The target was thioredoxin-dependent peroxiredoxin from Kineococcus, and the binder was a nanobody; both chains are numbered sequentially as shown.

Target sequence: MRELGRHAHDHAQERAPLNLEVGDGFPVPDTVLADQHGDRLALRELWEQGPVLLVCVPAAFSTHCTAELGALAFEIDRFDDAGVQLAALSCDPVPALRAWGEDRVYPFPLLSDFWPHGQVSRALGAFDAELGVAQRLSLLVADGVVRWTLRGQAGAPRSLKAHLAALEV

Starting nanobody sequence: QVQLVESGGALVQPGGSLRLSCAASGFTLRFQRTRWYRQAPGKEREWVAGMEPYNGVTSYEDSVKGRFTISRDDARNTVYLQMNSLKPEDTAVYYCNVKQKEDYWGQGTQVTVSS

Co-folded model of the target and the binder:
């Protein structure tokens, strides 16, 4: 049976995605988010420029999130050479992301999933409802669908080596 | 279809100034690391200046620091190289560059600094 033309609407109580195990082929919502500068950025705009490694992080300024993003920023040329863009996503409000980005000078957008709270994180199975933050999930997105994932363990940063595996896809 | 088009190269006297432009189509420069390179006759192409995506942080090769300035106009999807206090050794074809999976180059624009 073909489900033609049916789309998720703006239903607040819509059931979680059918596949909580986000993997190859999982659709990424084309949502407009604010970046660390308050500018509106549609997720489609990123993947139309090429593959995007979307790095979900629990909290701006945390030691683990800062270490993870710092390692990626330090090796940005390797992602450039592979034609893979970077973007971070957290449930922090724009002012917090701006302060964090200015402190660390990240060469990629920090996207705010603050309002509606965790909207994108929830759609990707990356929202921690108990703590109200995004989980440590990294997704390689191409043409609006997930091609590869890396889910971090609680209390441990995702390593640069683990993230570099996305470039082999 | 990706295109980079440089313009602004000219013959100038030492001490003069030029502004080079690189207009892009087929991608959005704000999302890309952009670079200027130059190539003098018989030499390898060398990096001159770069700008990081999003934050716009700039960097320069030592011999041009303080004389050259890279900038970006996101609304016009254009990157610039303002060159001041030009010297004969700045004579070269100047190229803008964007790297996605492969390098994309413009056709180059000739800068000649001569009395």
């Amino acid at each position: 049976m073909r489900e033609l033309g049916r789309h998720a609407h703006d239903h607040a109580q819509e059931r979680a995605p059918l596949n909580l195990e986000v993997g190859d082929g999982f659709p990424v919502p084309d949502t407009v988010l604010a970046d660390q500068h308050g500018d509106r950025l549609a997720l489609r705009e990123l993947w139309e420029q090429g593959p995007v490694l979307l790095v979900c992080v629990p909290a701006a300024f945390s030691t683990h999130c800062t270490a993870e993003l710092g390692a990626l920023a330090f090796e940005i040329d390797r992602f450039d050479d592979a034609g893979v863009q970077l973007a971070a996503l957290s449930c922090d409000p724009v002012p917090a992301l701006r302060a964090w980005g200015e402190d660390r000078v990240y060469p990629f957008p920090l996207l705010s999933d603050f309002w509606p709270h965790g909207q994108v994180s929830r759609a990707l199975g990356a929202f921690d409802a108990e703590l109200g933050v995004a989980q440590r999930l990294s997704l390689l997105v191409a043409d609006g669908v997930v091609r590869w994932t890396l889910r971090g363990q609680a209390g441990a940063p995702r390593s640069l080596k683990a993230h570099l595996a996305a470039l082999e896809v | 279809q990706v295109q980079l088009v440089e313009s602004g190269g000219a013959l100038v006297q030492p001490g003069g100034s030029l502004r080079l432009s690189c207009a892009a189509s087929g991608f959005t420069l704000r999302f890309q690391r952009t670079r200027w390179y130059r190539q003098a006759p018989g030499k390898e192409r060398e990096w001159v200046a770069g700008m990081e995506p999003y934050n716009g942080v700039t960097s320069y090769e030592d011999s041009v620091k303080g004389r050259f300035t890279i900038s970006r106009d996101d609304a016009r999807n254009t990157v610039y190289l303002q060159m001041n206090s030009l010297k004969p050794e700045d004579t070269a074809v100047y190229y803008c560059n964007v790297k996605q999976k492969e390098d994309y180059w413009g056709q180059g624009t000739q800068v000649t600094v001569s009395s």

The structures and the effects on binding described here were all computed by a structure prediction model; they are plausible estimates, and none was measured.

## Mutant K99P

According to the structural model, K99P decreased binding to the target, so the parent sequence was kept. K99 sits in CDR3 of the nanobody, where its positively charged side chain packed against the target's D81, a helix residue, and formed a salt bridge with it. Proline carries no charge and cannot replace that salt bridge, which probably contributed to the loss. The model did not settle on a dependable placement for the mutant, so any new contacts of P99 remain unknown.

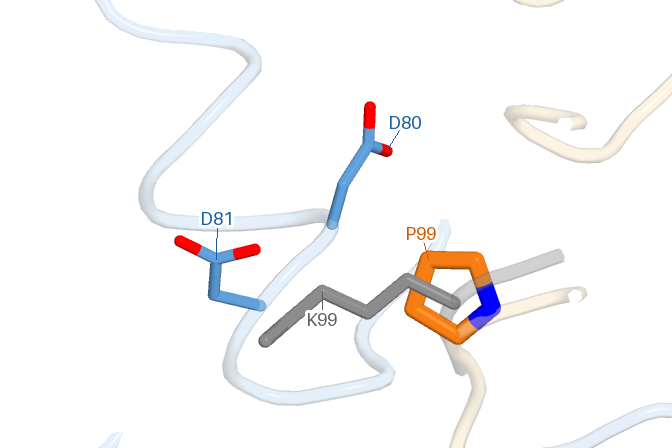
Close-up of K99P near the target's D80 and D81, with the old side chain in gray, the new one in orange and the target's residues in blue. These views use one predicted model apiece and draw its polar contacts as dashes; some don't hold up in repeat predictions, and the text doesn't count them.

## Mutant F27V + E52P

F27V + E52P yielded a binder that, compared to the parent sequence, was predicted to grip the target less firmly; the parent sequence stayed in place. F27, in CDR1, had only grazed the target's Q49. E52, in CDR2, had packed against P107 in a target loop. The first swap shortened an aromatic side chain to a small aliphatic one, and the second replaced a charged, flexible side chain with a rigid ring. The mutant's pose was too uncertain to show what became of either contact, and the swaps were not tested apart, so the loss cannot be assigned to one of them.

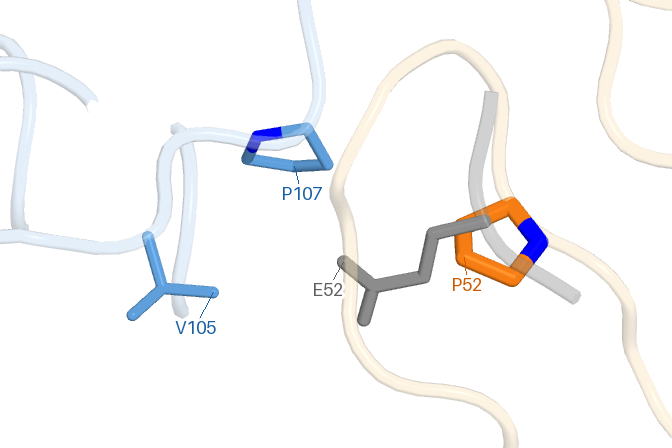
Close-up of E52P near the target's V105 and P107.

## Mutant Q32R + Q100M

For Q32R + Q100M, the predicted consequence for complex formation with the target was a gain, and this mutant became the new parent sequence. In CDR1, Q32 had made only slight contact with the target's Q49. R32 hydrogen-bonded to the backbone of Q49 and G83 and packed against Q85. In CDR3, Q100 had bonded through its side chain to the backbone of Q49 and through its own backbone to G83; M100 gave up both bonds and kept only a light contact with G83. T28 and Y54 also gained hydrogen bonds, to Q49 and D35, while R30 lost its salt bridge with D35 and F31 lost its packing on E45 and Q49. The longer, polar reach of R32 may have made up for what position 100 lost, but the swaps arrived together and their shares are unknown.

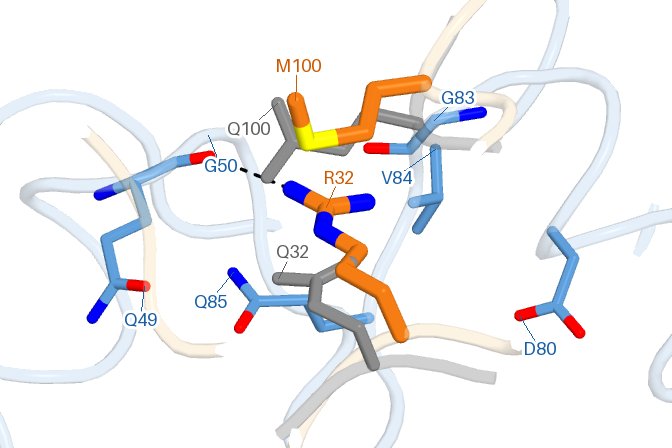
Close-up of Q32R and Q100M near the target's Q49, G50, D80, G83, V84 and Q85.

## Mutant Y54L + K99E

In comparison to the parent sequence, the binder carrying Y54L + K99E showed a large predicted loss of affinity for the target, and it was not carried forward. Y54, in CDR2, had hydrogen-bonded to the target's D35 and packed its ring on P107, F108 and P109. Leucine is greasy but has neither the ring nor the hydroxyl. K99 had packed on D81, and glutamate put a negative charge where a positive one had faced an acid. Both changes plausibly hurt, though the model gave no reliable pose and the swaps were not separated.

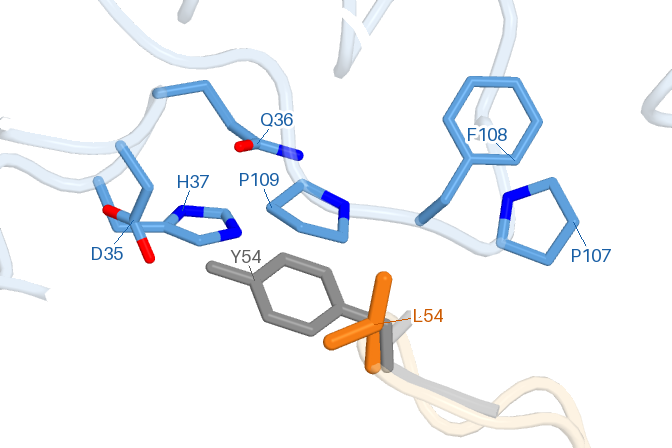
Close-up of Y54L, laid onto the earlier design's pose, near the target's D35, Q36, H37, P107, F108 and P109.

## Mutant R33K + P53R

With R33K + P53R, the binder's complex with the target was predicted to form about as readily as before, and the parent sequence was retained. R33, in CDR1, had formed salt bridges with D77 and D80 on a target helix; K33 kept only a slight contact with D80. In CDR2, P53 had packed on I76, and R53 kept that contact while adding packing on P107 and salt bridges with the same D77 and D80. The positive charge facing these acids thus appeared to move from one loop to the other, which may be why the prediction hardly changed.

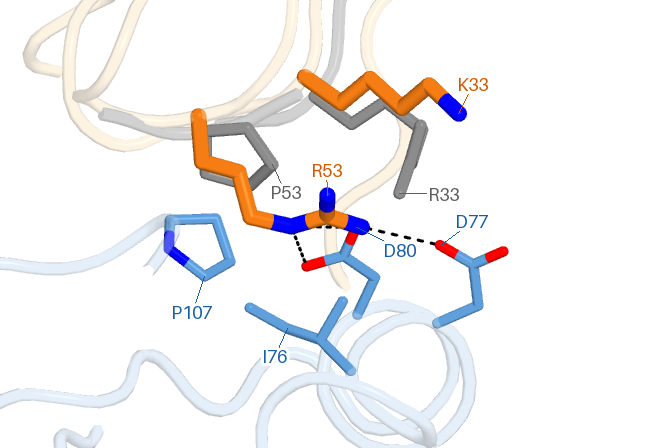
Close-up of P53R and R33K near the target's I76, D77, D80 and P107.

## Mutant R30Y + Y54R

Against the target, the R30Y + Y54R variant was predicted to perform far worse than the parent sequence, which remained unchanged. R30, in CDR1, had formed a salt bridge with D39 on a target strand, and tyrosine has no charge with which to keep it. Y54 had packed on P107, F108 and P109 and hydrogen-bonded to D35; arginine offers charge there but no aromatic ring. Losing a charge at one position and a ring at the other fits the result, but no trustworthy pose was obtained and neither swap can be blamed alone.

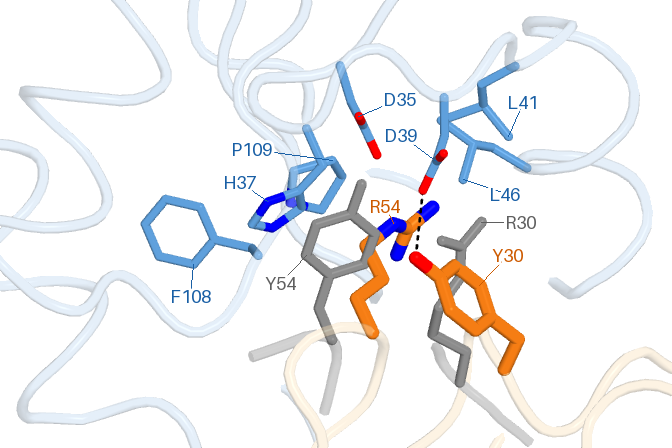
Close-up of Y54R and R30Y near the target's D35, H37, D39, L41, L46, F108 and P109.

## Mutant K101G

According to the structural model, K101G increased binding to the target, and the mutant became the new parent sequence. K101, in CDR3, had made only loose contact with the target's D81, A82 and G83, despite a charge opposite to that of D81. With G101, the binder's backbone formed a hydrogen bond with the backbone of D81. Removing the long side chain probably let the chains come close enough to pair. R32 also gained packing on G83, and R33 on D77.

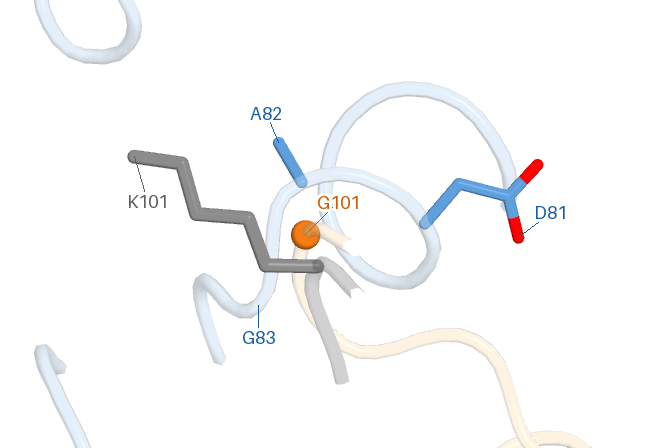
Close-up of K101G near the target's D81, A82 and G83.

## Mutant N55T

N55T yielded a binder that, compared to the parent sequence, was predicted to grip the target far less firmly, and the parent sequence stood. N55, in CDR2, had hydrogen-bonded through its side chain to the backbone of V105 and packed on V105, Y106 and P107 in a target loop. T55 still packed on V105 and P107 but lost the hydrogen bond and the contact with Y106. Elsewhere, K99 regained its salt bridge with D81, while R32 and R33 lost contacts with G83, D77 and D80. The branched shape of threonine may have suited this loop poorly.

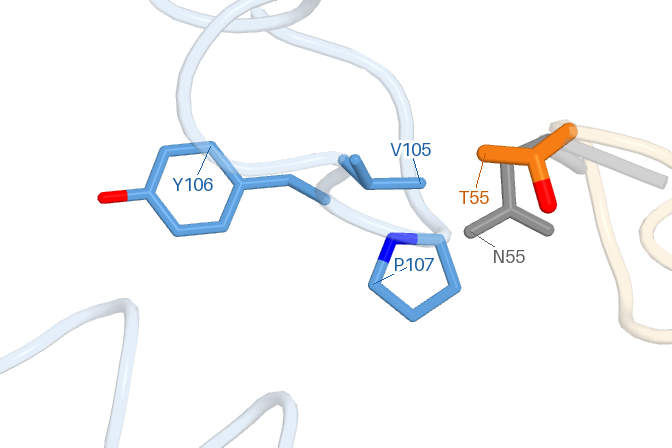
Close-up of N55T near the target's V105, Y106 and P107.

## Mutant F31Y + Y54W

For F31Y + Y54W, the predicted consequence for complex formation with the target was next to no difference, and the parent sequence was kept. F31, in CDR1, had packed on the target's L46; Y31 held that contact and added Q49. W54 lost the hydrogen bond to D35 but still packed on P107, F108 and P109, and reached L46 as well. R30 lost its salt bridge with D39. Both swaps preserved an aromatic ring, which may explain why the prediction held steady.

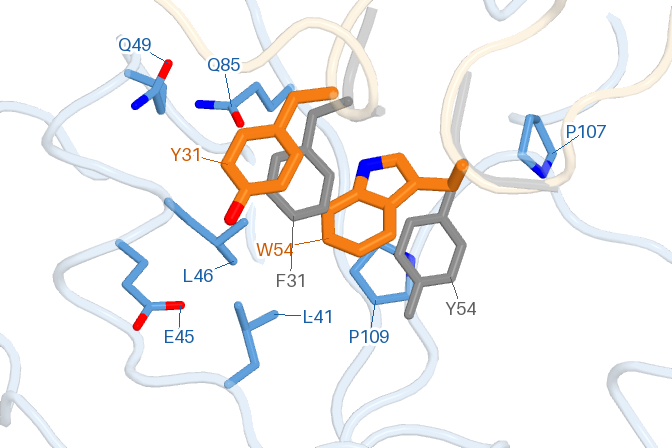
Close-up of Y54W and F31Y near the target's L41, E45, L46, Q49, Q85, P107 and P109.

## Mutant G101S

In comparison to the parent sequence, the binder carrying G101S showed a large predicted loss of affinity for the target, and it was set aside. G101 had paired backbone to backbone with the target's D81. S101 lost that bond and made only a slight contact with G83. R33 gained a salt bridge with D80 and K99 a hydrogen bond to the backbone of D81, yet these did not rescue the prediction. Even a small side chain here seems to have disturbed the close backbone approach.

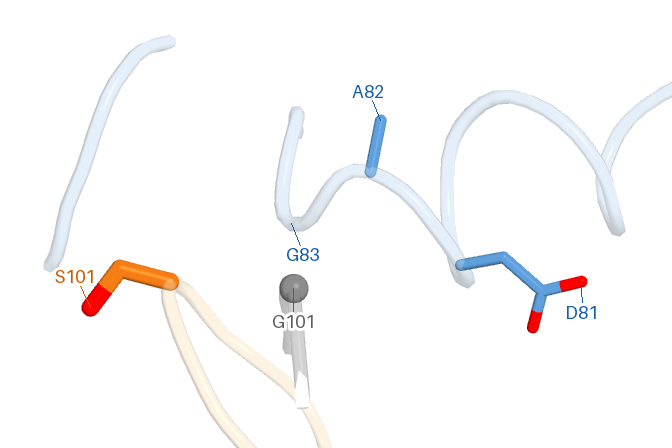
Close-up of G101S near the target's D81, A82 and G83.

## Mutant M100Q + E102R

With M100Q + E102R, the binder's complex with the target was predicted to form far less readily, so the parent sequence was unchanged. M100 had lain lightly against the target's D80, D81, A82 and G83; Q100 instead hydrogen-bonded to the backbone of Q49. E102, also in CDR3, had made slight contact with D81, and R102 found no lasting partner on the target despite its favorable charge. R33 and K99 gained salt bridges with D80 and D81, but R32 lost its contacts with G83. The new polar contacts did not bring a better prediction, and the swaps were not resolved individually.

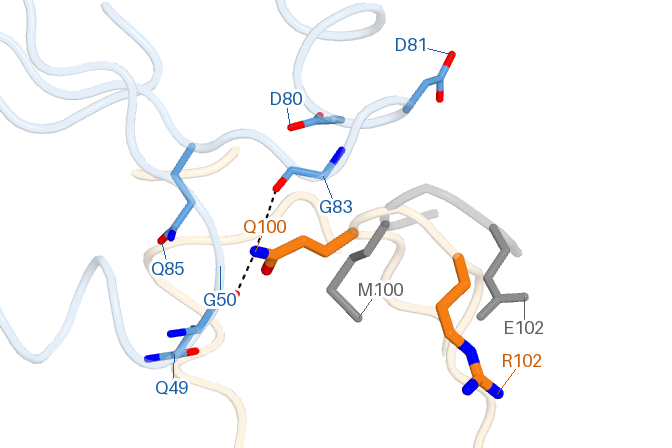
Close-up of M100Q and E102R near the target's Q49, G50, D80, D81, G83 and Q85.

## Mutant M100E

Against the target, the M100E variant was predicted to perform far worse than the parent sequence, which was retained. The uncharged M100 had rested lightly beside the target's D80 and D81. Glutamate brought a negative charge close to these acids, and repulsion is the likely reason for the loss. The model could not place this mutant dependably, so its actual contacts are unclear.

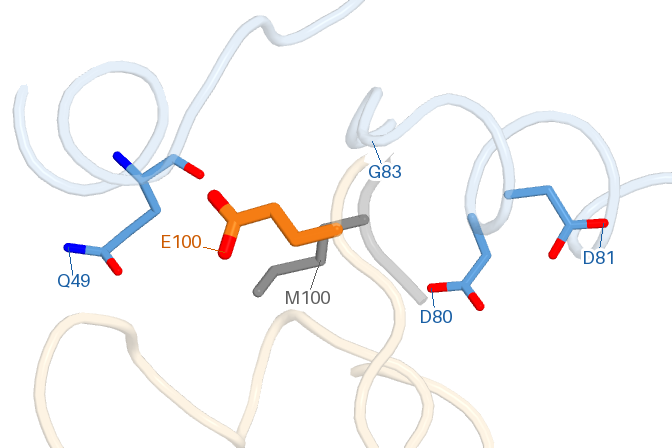
Close-up of M100E near the target's Q49, D80, D81 and G83.

## Mutant R33K + M100Q

According to the structural model, R33K + M100Q decreased binding to the target, and the parent sequence stayed. K33 kept the salt bridge with the target's D77 and the backbone hydrogen bond to D80, but its packing moved from D77 to D80. Q100 again hydrogen-bonded to the backbone of Q49. R35 and K99 gained salt bridges with D80 and D81, whereas R32 lost its packing on G83 and G101 its backbone pairing with D81. That lost pairing may have mattered, but the contacts do not show which swap caused it.

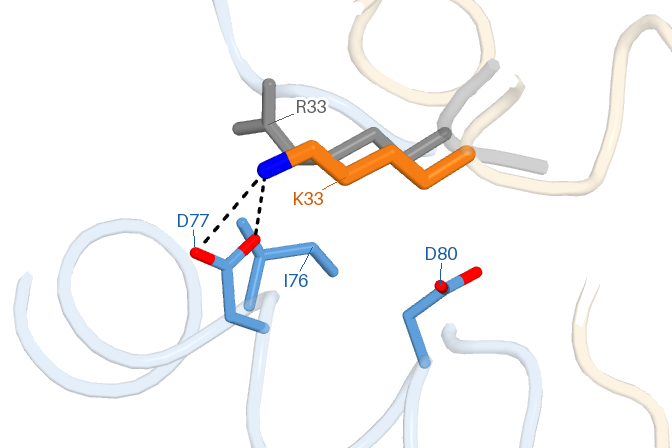
Close-up of R33K near the target's I76, D77 and D80.

## Mutant N55S + M100R

N55S + M100R yielded a binder that, compared to the parent sequence, was predicted to grip the target less firmly, and it was not carried forward. S55 lost the hydrogen bond to the backbone of V105 and kept packing only on that residue. R100 made slight contact with Q49 and G83 and no salt bridge with the nearby acids. R32 lost its contacts with G83, and R33 its packing on D77, while K99 gained a salt bridge with D81. The loss cannot be divided between the swaps.

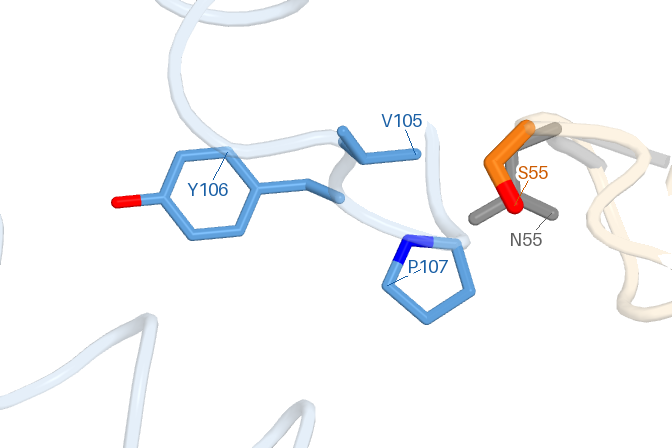
Close-up of N55S near the target's V105, Y106 and P107.

## Mutant R33K + N55S

For R33K + N55S, the predicted consequence for complex formation with the target was a gain, and the mutant became the new parent sequence. K33 kept every contact that R33 had made with the target's D77 and D80. S55 lost the hydrogen bond to V105 and only brushed V105, Y106 and P107. On contacts alone this looks like a weaker interface, so they do not explain the gain.

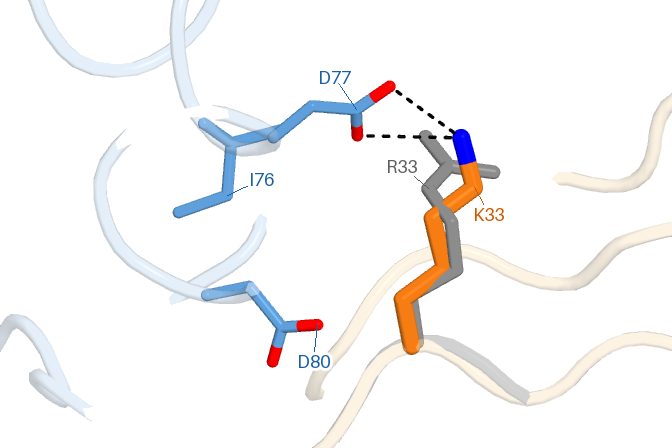
Close-up of R33K near the target's I76, D77 and D80.

## Mutant R32Y + K99R

In comparison to the parent sequence, the binder carrying R32Y + K99R showed a large predicted loss of affinity for the target, and the parent sequence was kept. Y32 still hydrogen-bonded to the backbone of Q49 and packed on Q49 and Q85, but lost the target's G83. R99 packed on D81 and added a salt bridge. Meanwhile, G101 lost its backbone pairing with D81, and E52 came close to D77, a like charge. The loss of R32's reach to G83 may have contributed, though the swaps were not separated.

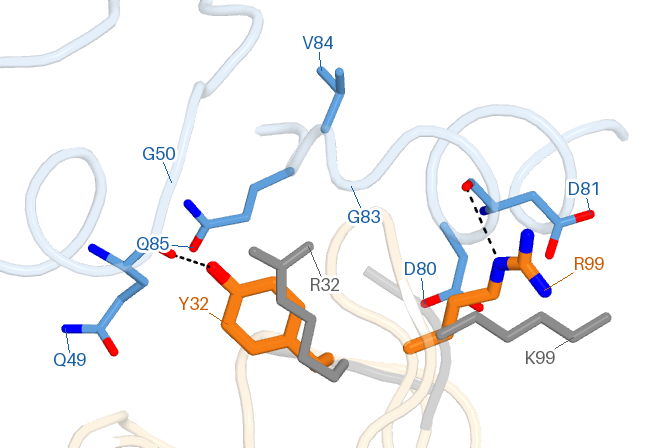
Close-up of R32Y and K99R near the target's Q49, G50, D80, D81, G83, V84 and Q85.

## Final design

The best design overall was the R33K + N55S mutant, which also carried Q32R, Q100M and K101G. It was predicted to bind far better than the starting nanobody.

Final nanobody sequence: QVQLVESGGALVQPGGSLRLSCAASGFTLRFRKTRWYRQAPGKEREWVAGMEPYSGVTSYEDSVKGRFTISRDDARNTVYLQMNSLKPEDTAVYYCNVKMGEDYWGQGTQVTVSS

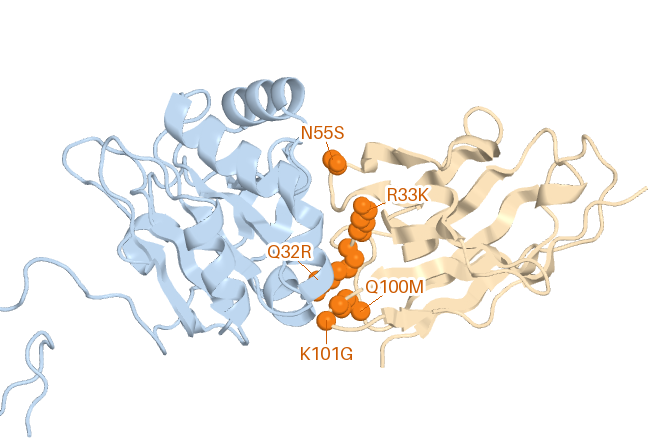
The whole final complex, with the target in pale blue, the binder in pale orange and the side chains that differ from the start as orange spheres.

## What this target wants from a binder

The predictions favor positive side chains facing the target's acids. K33 met D77, R35 met D81 and K99 packed on D81; K99P alone lowered the prediction. Lysine served at position 33, and R53 could apparently share that role. R30 paired with D39, although losing that contact was tolerated in one mutant.

At position 54, an aromatic ring against P107, F108 and P109 is favored: tryptophan held level, while leucine and arginine appeared only in losing pairs. R32, reaching the backbone of Q49 and G83, belonged to every improved design, but its own effect was never isolated.

Position 101 calls for glycine, since both lysine and serine scored lower in direct comparisons. At position 100, methionine is the safest choice: glutamate alone was strongly unfavorable, and glutamine and arginine came only with losses in combined mutants. At position 55, threonine is best avoided, while serine worked alongside K33 for reasons the contacts leave open.

Above all, the predictions advise against negative charge beside D80 and D81, and against judging a swap by its new contacts alone, since several mutants gained salt bridges or hydrogen bonds and still fared worse.